# Designing an antibody Fv against a bacterial helix-turn-helix protein

Our target was a bacterial protein containing a helix-turn-helix domain, and the sequence we used may be just one domain of it.

Target sequence: MNMKISQDMKRKFALVNALSKTEKPSLQDLHKATNIPESTIKRQLAALRDEFGMNILFVRESTGERGATGYYMLTDWGILDRSSFLNRYGKL

The binder was an antibody Fv, which began as: VH: QVQLVQSGAEVKKPGASVKVSCKASGYIFLNYVIHWVRQAPGQGLEWMGYITPQIGEVKYNEKFRGKATMTSDTSASTAYMELSSLRSDDTAVYYCARGYQDEGDMAYWGQGTTVTVSS VL: DIVMTQSPSTLSASVGDRVTITCKASQDIRIDVAWYQQKPGKAPKLLISDASTLASGVPSRFSGSGSGTEFTLTISSLQPDDFATYFCQQYYSEPFTFGQGTKLEIK

In silico complex, binder last:
């Protein structure tokens, strides 16, 4: 499927998909799901929080001995409608 | 413009307690943890812990477990830290700080609250 | 606990000098290092995240490098505003820990 949106927006939407479909995704899980570099993921998550109004919680696990070990949770979709988004972009 | 405004300086006697507040504005309070960092006079920085406001979970530096109690009031966008059984070596500046891109790096700091414990 | 050891503890330099501050971690912490600047009576100011990423609004004369156990903060041409104390901090694992600080003084 050819995407008619910018590469930057494709990365954002791929992350939203991964957050919505993966149980307790780590930063590494998000990288594996999207092929986006980890530092870029952090910047894109901040943009989703700050510009799209999404609530994205990061929870560090008590066994986080491998650093940055924890998971992300999308708890509020902000300005995006969940069902419309998944119908249009859920296969990214 | 993210802003953290802390409560004013406190002078306490040994054995007392103190509760420092940190009011946040300019961002979605539930999206970021609030750290507490201590700096004794003429000393370096010491991480005390953080609270995750959305779930109320606190991660303490074990050195401060039992000494510090961290809470938040999400309706007021305010984090609190209470220090109990104060001793003279609790004299320090106490900062609150918000995470930046990661919950561990801290770009936004309160102005600090000086707590002085003297007999 | 992960120990962050800074060197030197005090550094004397002149305006225009290139200075380097080193931070060693007691174990591999990947790139989970931040650098802060602090002036007397003020809160710390974030300079660098993830070992090398410049924080918003920080002048480009500041740069960071390193991974694993050894990290550096470099100021390419000192300005008068840069005389301060500098701290590294790891956020690889809890408890998060700071280096002891490096005081950068005018020569």
């Amino acid at each position: 499927m050819n995407m008619k949106i910018s590469q930057d927006m494709k990365r954002k939407f791929a992350l939203v998909n991964a957050l919505s479909k993966t149980e307790k995704p780590s930063l590494q899980d998000l990288h594996k799901a999207t092929n986006i570099p980890e530092s870029t993921i952090k910047r894109q998550l901040a943009a989703l929080r700050d510009e799209f109004g999404m609530n994205i919680l990061f929870v560090r696990e008590s066994t986080g001995e491998r650093g940055a070990t924890g998971y992300y949770m999308l708890t509020d979709w902000g300005i995006l409608d969940r069902s419309s988004f998944l119908n249009r972009y859920g296969k990214l | 413009q993210v802003q953290l405004v802390q409560s004013g300086a406190e002078v306490k006697k040994p054995g007392a307690s103190v509760k420092v507040s940190c009011k946040a504005s300019g961002y979605i309070f539930l999206n970021y943890v609030i750290h507490w960092v201590r700096q004794a006079p003429g000393q370096g920085l010491e991480w005390m812990g953080y609270i995750t406001p959305q779930i109320g979970e606190v991660k303490y530096n074990e050195k401060f477990r039992g000494k510090a109690t961290m809470t938040s009031d999400t309706s007021a966008s305010t984090a609190y830290m209470e220090l109990s059984s104060l001793r003279s070596d609790d004299t320090a500046v106490y900062y609150c700080a918000r995470g930046y891109q990661d919950e561990g790096d801290m770009a936004y700091w309160g102005q600090g609250t000086t707590v002085t414990v003297s007999s | 606990d992960i120990v962050m050891t800074q060197s030197p503890s005090t550094l004397s330099a002149s305006v225009g000098d290139r200075v380097t501050i080193t931070c060693k971690a007691s174990q591999d912490i990947r790139i989970d290092v931040a650098w802060y600047q602090q002036k007397p009576g003020k809160a710390p100011k974030l300079l660098i995240s993830d070992a090398s990423t410049l924080a918003s609004g920080v002048p480009s004369r500041f740069s960071g490098s390193g991974s694993g156990t050894e990290f550096t903060l470099t100021i390419s041409s000192l300005q008068p505003d840069d005389f301060a104390t500098y701290f590294c901090q790891q956020y690889y694992s809890e408890p998060f820990t700071f280096g002891q600080g490096t005081k950068l003084e005018i020569k």

Picture the site in three parts. A helix carried the charged residues E38, K42, R43, R49 and D50. A strand region offered N55, L57, F58, R60, Y72 and T75, and loops added G53, M54 and R66 to A68.

Target residues carry no prefix, while H: and L: mark the binder's heavy and light chains, each numbered sequentially. Every structure and outcome here came from computation, with no affinity measured. Each mutant was built on the running best and compared with it.

## 1. H:Q54L

We began with H:Q54L in CDR-H2, which was predicted to bind more weakly than the starting design. The glutamine had rested against L57 and T75 and hydrogen-bonded to T75. Leucine cannot make that bond, which may have mattered, but the mutant could not be placed reliably on the target, so the cause remained uncertain.

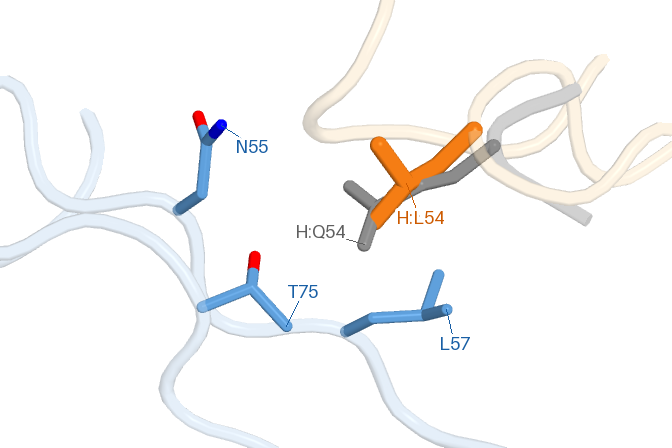
H:Q54L beside N55, L57 and T75, with the old side chain in gray, the new one in orange and target residues in blue. Throughout, dashed lines are the polar contacts of just the one model drawn; the description keeps to bonds found in a majority of the models.

## 2. H:K59Y and H:Q101D

Pairing H:K59Y in CDR-H2 with H:Q101D in CDR-H3 gave a predicted loss. The lysine had hydrogen-bonded to the backbone of R60, whereas tyrosine found no lasting partner. The glutamine had leaned on R43, while aspartate only grazed K42. Next door, H:D102 switched its salt bridge from K42 to R49. Either change could have been responsible.

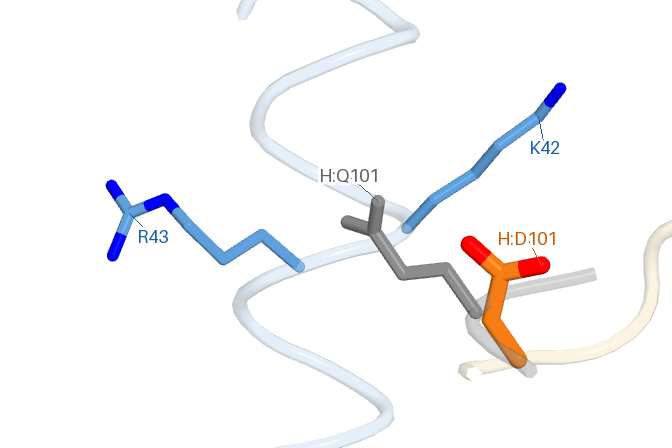
H:Q101D with target residues K42 and R43.

## 3. H:N31I

With H:N31I in CDR-H1, the Fv was predicted to bind far more weakly. The asparagine had touched R49 and N55 and hydrogen-bonded to the backbones of M54 and I56. The mutant yielded no trustworthy pose. A reasonable inference is that this exposed target backbone needed a polar partner, which isoleucine's side chain could not provide.

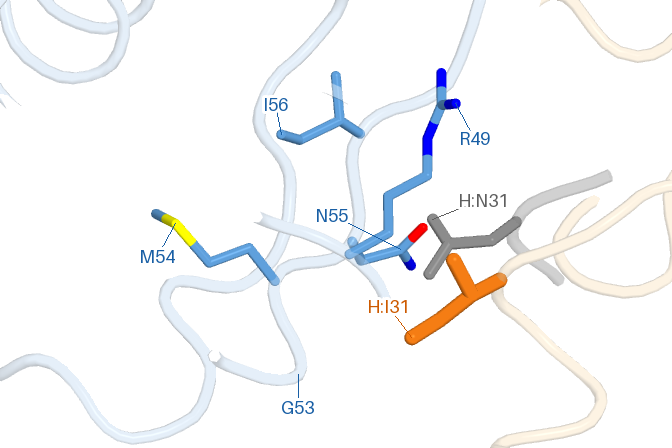
H:N31I with target residues R49, G53, M54, N55 and I56.

## 4. H:T52V

H:T52V, which swapped a hydroxyl for a methyl in CDR-H2, brought a predicted loss. Both residues merely brushed L57, so the local contact explained little. Elsewhere, H:Q54 stopped packing against T75 and L:R30 lost its salt bridge to E38, hinting at an indirect effect on how the loops sat.

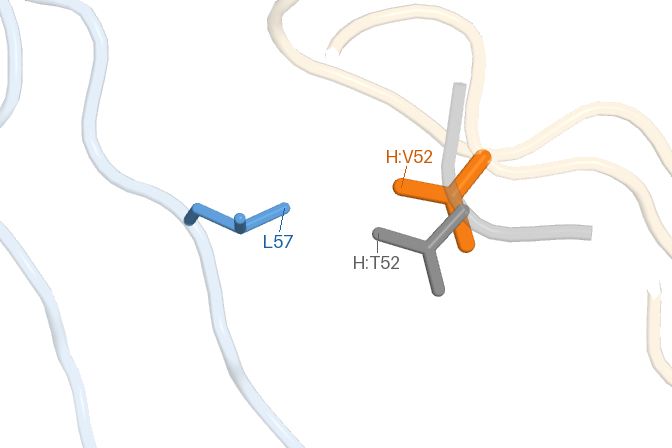
H:T52V beside target residue L57.

## 5. H:K59N and L:Y92R

The mutant carrying H:K59N and, in CDR-L3, L:Y92R was predicted to bind more weakly. Asparagine, like tyrosine before it, lost the lysine's bond to the R60 backbone. L:Y92 had lain against R66 and G67 and hydrogen-bonded with R60, R66 and A68; arginine kept only the backbone link to A68. A positive charge near the target's arginines may have been unwelcome, though the changes were not tested apart. The starting design remained the running best.

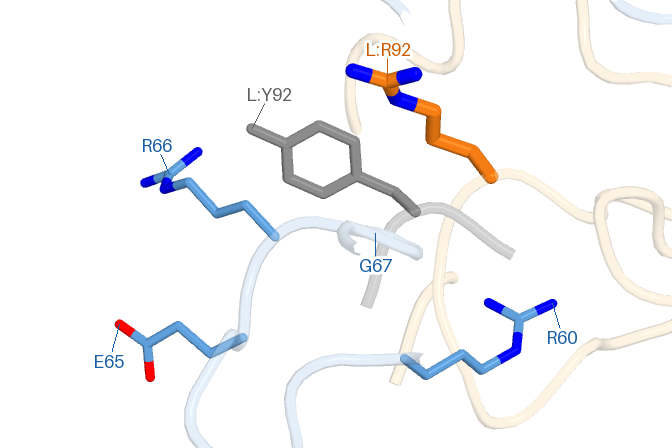
L:Y92R with target residues R60, E65, R66 and G67.

## 6. H:Q101P

H:Q101P in CDR-H3 produced a large predicted gain and became the running best. Where glutamine had met R43, proline packed against R49, and the whole pose shifted. H:Y50 gained a hydrogen bond to R60, as did H:Q54 to N55. H:N31 left R49 and traded its bonds to the M54 and I56 backbones for the G53 backbone.

Why might one residue do so much? Proline's ring restricts the backbone, so it plausibly favored a loop shape that seated the Fv better.

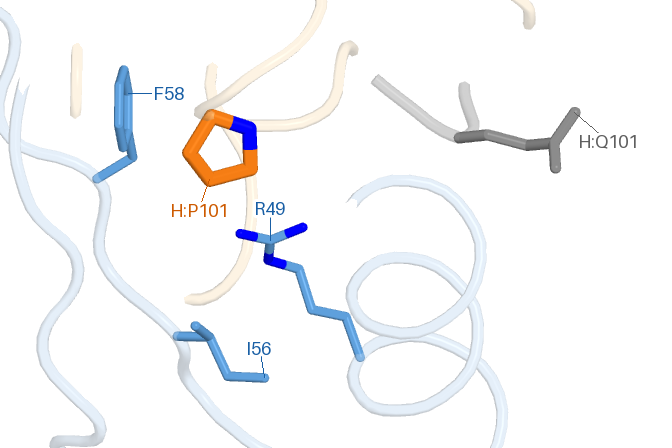
H:Q101P with target residues R49, I56 and F58, the old binder laid onto the new pose.

## 7. H:D102E and L:T53Y

Combining H:D102E in CDR-H3 with L:T53Y in CDR-L2 led to a large predicted loss. In the running best, H:D102 formed a salt bridge with R49, packed against F58 and Y72, and hydrogen-bonded to Y72. Glutamate kept the bridge and packing, but lost the Y72 bond and made a backbone bond to R60. The new tyrosine reached R43, where threonine had made no stable contact.

Meanwhile, H:N31 slipped back toward its earlier partners. The longer acid may have disturbed a close fit, but this pair could not establish that.

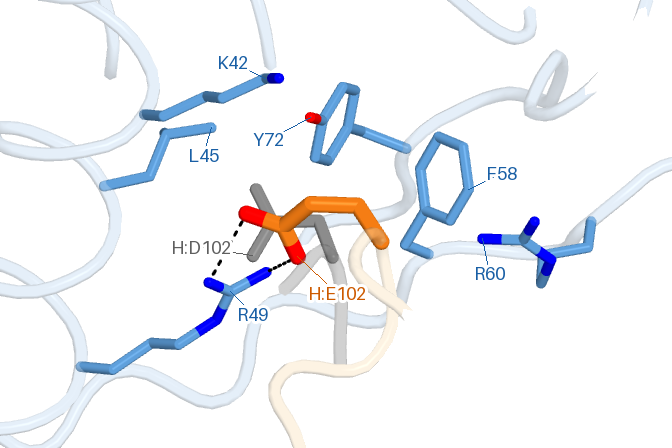
H:D102E among target residues K42, L45, R49, F58, R60 and Y72.

## 8. H:Y32F

Removing a hydroxyl from CDR-H1 with H:Y32F gave an Fv predicted to bind more weakly. Tyrosine had hydrogen-bonded to D50 and the backbone of R49. Phenylalanine simply lay against R49, suggesting that ring packing could not replace those polar links.

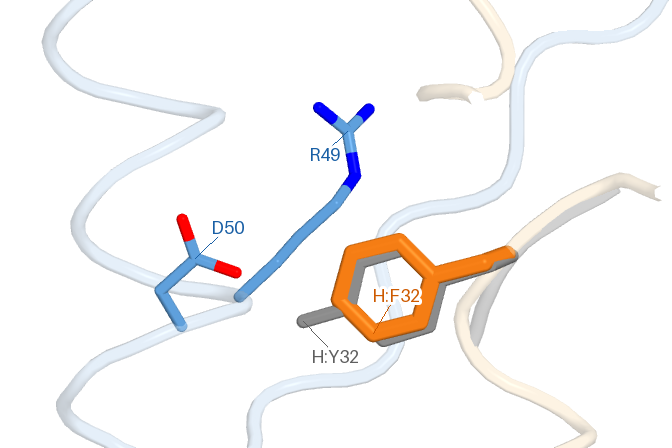
H:Y32F with target residues R49 and D50.

## 9. H:Q54L

H:Q54L came up again, now alongside the retained H:P101, and left predicted binding about the same, so it was not kept. Glutamine's hydrogen bonds to N55 and T75 gave way to leucine packing against L57, apparently an even trade. Remember that this change had been a predicted loss in the starting design: its effect depended on the surrounding interface.

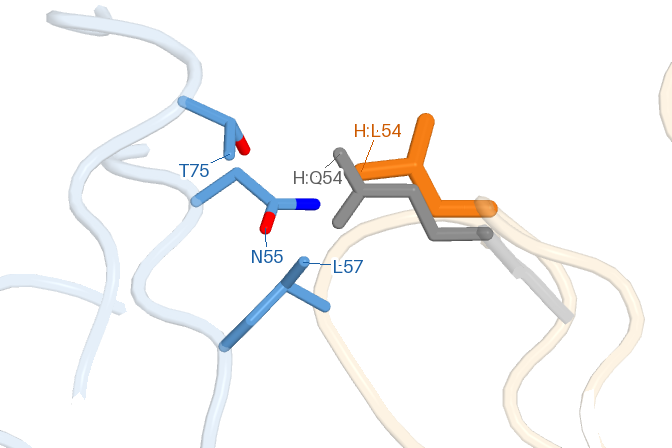
H:Q54L with target residues N55, L57 and T75.

## 10. H:Y50N and H:Y100L

Together, H:Y50N in CDR-H2 and H:Y100L in CDR-H3 caused a large predicted loss. Each tyrosine had combined packing with hydrogen bonding: H:Y50 did both with R60, while H:Y100 covered A46 and D50 and bonded to D50. Asparagine made no persistent contact, and leucine only skimmed A46 and R49. The bridge from H:D102 to R49 also disappeared. The replacements probably lacked tyrosine's combination of reach and polarity, though we could not apportion the damage.

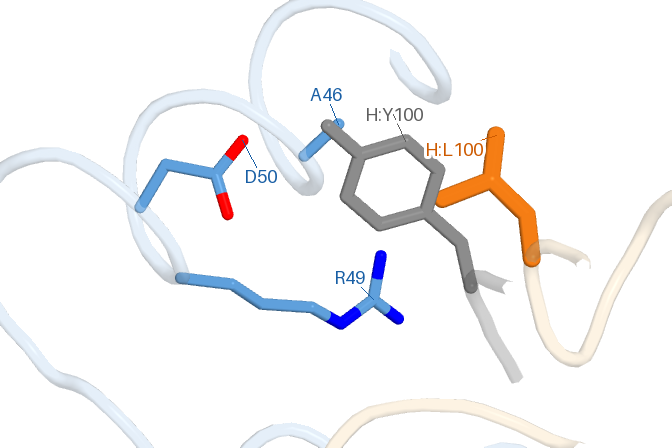
H:Y100L with target residues A46, R49 and D50.

## 11. H:Q54V

H:Q54V made no appreciable difference to predicted binding, and the running best stood. Valine gave up the hydrogen bonds to N55 and T75 and only lightly touched N55 and L57, while H:N31 gained a bond to the M54 backbone. As with leucine, the glutamine's bonds looked dispensable in this pose.

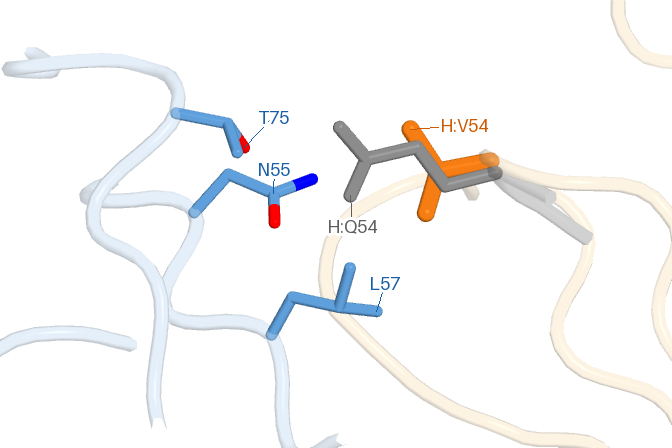
H:Q54V with target residues N55, L57 and T75.

## 12. H:P101W

The H:P101W mutant was predicted to bind far more weakly. Proline's contact with R49 was replaced by tryptophan spreading over K42, R43 and A46. The pose moved, H:Y50 lost its bond to R60, and H:N31 returned to the M54 and I56 backbones. A broad aromatic surface apparently could not substitute for the loop geometry that proline supported.

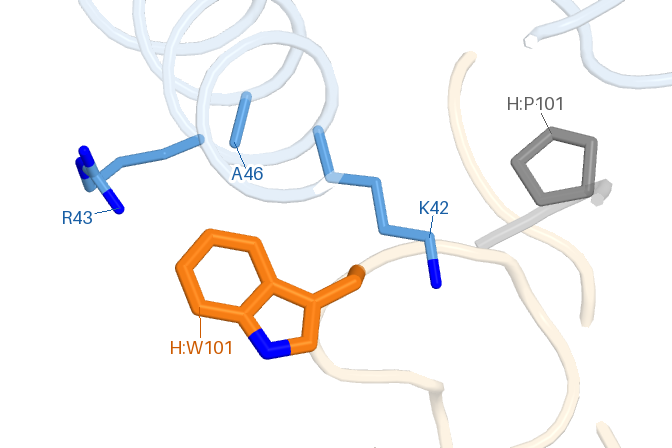
H:P101W with target residues K42, R43 and A46, the old binder superimposed on the new pose.

## 13. L:Y92S

Predicted binding was essentially unchanged by L:Y92S, which was not carried forward. By now the tyrosine only grazed R66, G67 and A68, and serine similarly grazed R66. The ring had been well engaged in the starting design, but here there seemed little to lose by removing it.

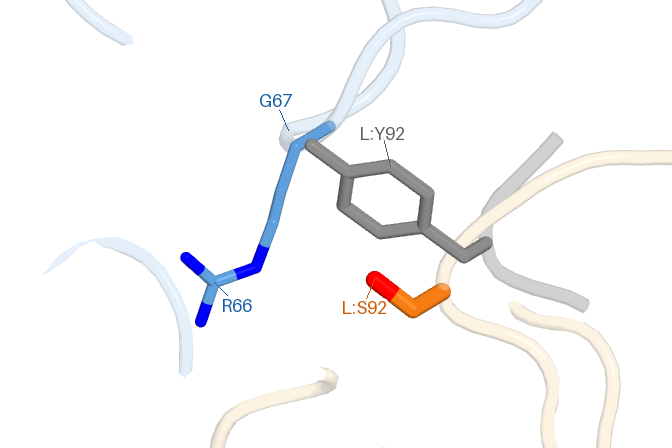
L:Y92S beside target residues R66 and G67.

## 14. H:Q54F and L:T53Y

With H:Q54F and L:T53Y, the Fv was predicted to bind more tightly, and both changes entered the running best. Phenylalanine exchanged the hydrogen bonds to N55 and T75 for packing against L57 and T75. Tyrosine lay against R43, which threonine had not engaged. H:N31 also swapped its bond to N55 for one to the M54 backbone.

A flat ring may have covered the strand better than leucine or valine, and aromatic rings often pair well with arginine. Neither change was tested alone, however, so the credit belonged to the pair.

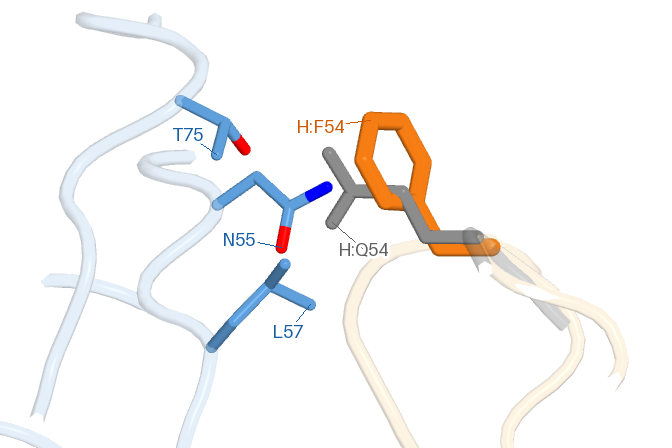
H:Q54F with target residues N55, L57 and T75.

## 15. H:P101L and H:D102N

Changing neighbors in CDR-H3, H:P101L and H:D102N, resulted in a large predicted loss. Proline had packed against R49 and made a backbone hydrogen bond to R60; leucine turned to R43. Aspartate had engaged R49, F58 and Y72; neutral asparagine went to K42. As the pose shifted, H:Y32 lost its bond to the R49 backbone and H:Y50 its bond to R60. Removing both the loop's constraint and this charge probably undid the arrangement around R49.

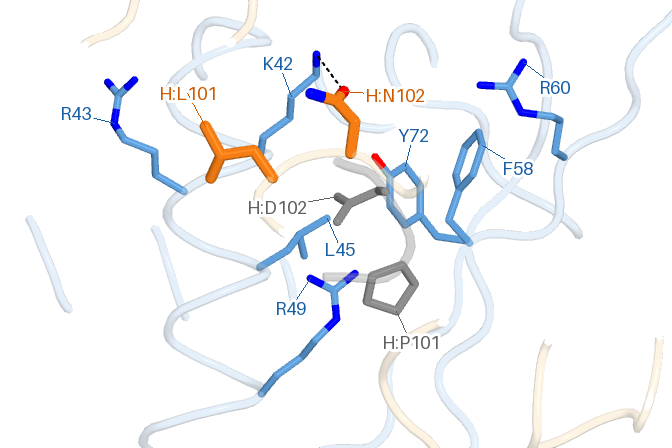
H:P101L and H:D102N among target residues K42, R43, L45, R49, F58, R60 and Y72.

## 16. L:I31Q and L:Y53E

L:I31Q in CDR-L1, together with L:Y53E, left predicted binding roughly level, and neither was kept. Isoleucine had scarcely reached S39, and glutamine held no steady contact. Glutamate only brushed R43, where tyrosine had packed, and L:D50 lost its salt bridge to R43. The lost contacts did not explain the even result, which hinted that engaging R43 was not essential.

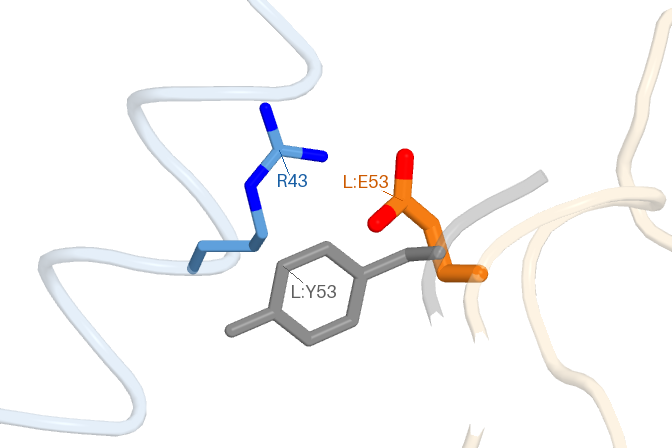
L:Y53E beside target residue R43.

## The overall best and what the target wanted

The overall best was mutant 14, carrying H:Q101P, H:Q54F and L:T53Y. It was predicted to bind far more tightly than the starting design, with a confidently modelled interface.

Final design: VH: QVQLVQSGAEVKKPGASVKVSCKASGYIFLNYVIHWVRQAPGQGLEWMGYITPFIGEVKYNEKFRGKATMTSDTSASTAYMELSSLRSDDTAVYYCARGYPDEGDMAYWGQGTTVTVSS VL: DIVMTQSPSTLSASVGDRVTITCKASQDIRIDVAWYQQKPGKAPKLLISDASYLASGVPSRFSGSGSGTEFTLTISSLQPDDFATYFCQQYYSEPFTFGQGTKLEIK

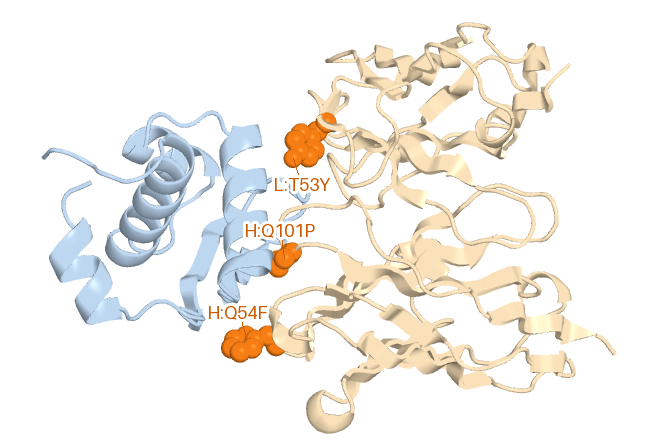
The whole final complex, with the target in pale blue, the binder in pale orange and side chains that differ from the start as orange spheres.

So what did the predictions favor? Above all, they favored a CDR-H3 shaped around R49, with the rigid H:P101 beside the short, acidic H:D102, which also met F58 and Y72. Tyrosines supplied hydrogen bonds, from H:Y32 and H:Y100 to D50 and from H:Y50 to R60, while the small, polar H:N31 matched exposed target backbone.

Complementary charges surrounded this core in the model: H:R98 with D50, H:E103 with K42, L:D50 with R43 and L:E94 with R60, although none of these was changed directly. The aromatic H:F54 and L:Y53 were favored as a pair, and once proline was in place, H:54 and L:92 tolerated smaller side chains.

The predictions argued against replacing the proline with a bulky residue, making H:31 hydrophobic, or removing the hydroxyl from H:Y32 or, in the starting design, H:T52. On the less certain evidence of paired changes, they also favored keeping H:K59, H:Y50 and H:Y100, and neither lengthening nor neutralizing H:D102.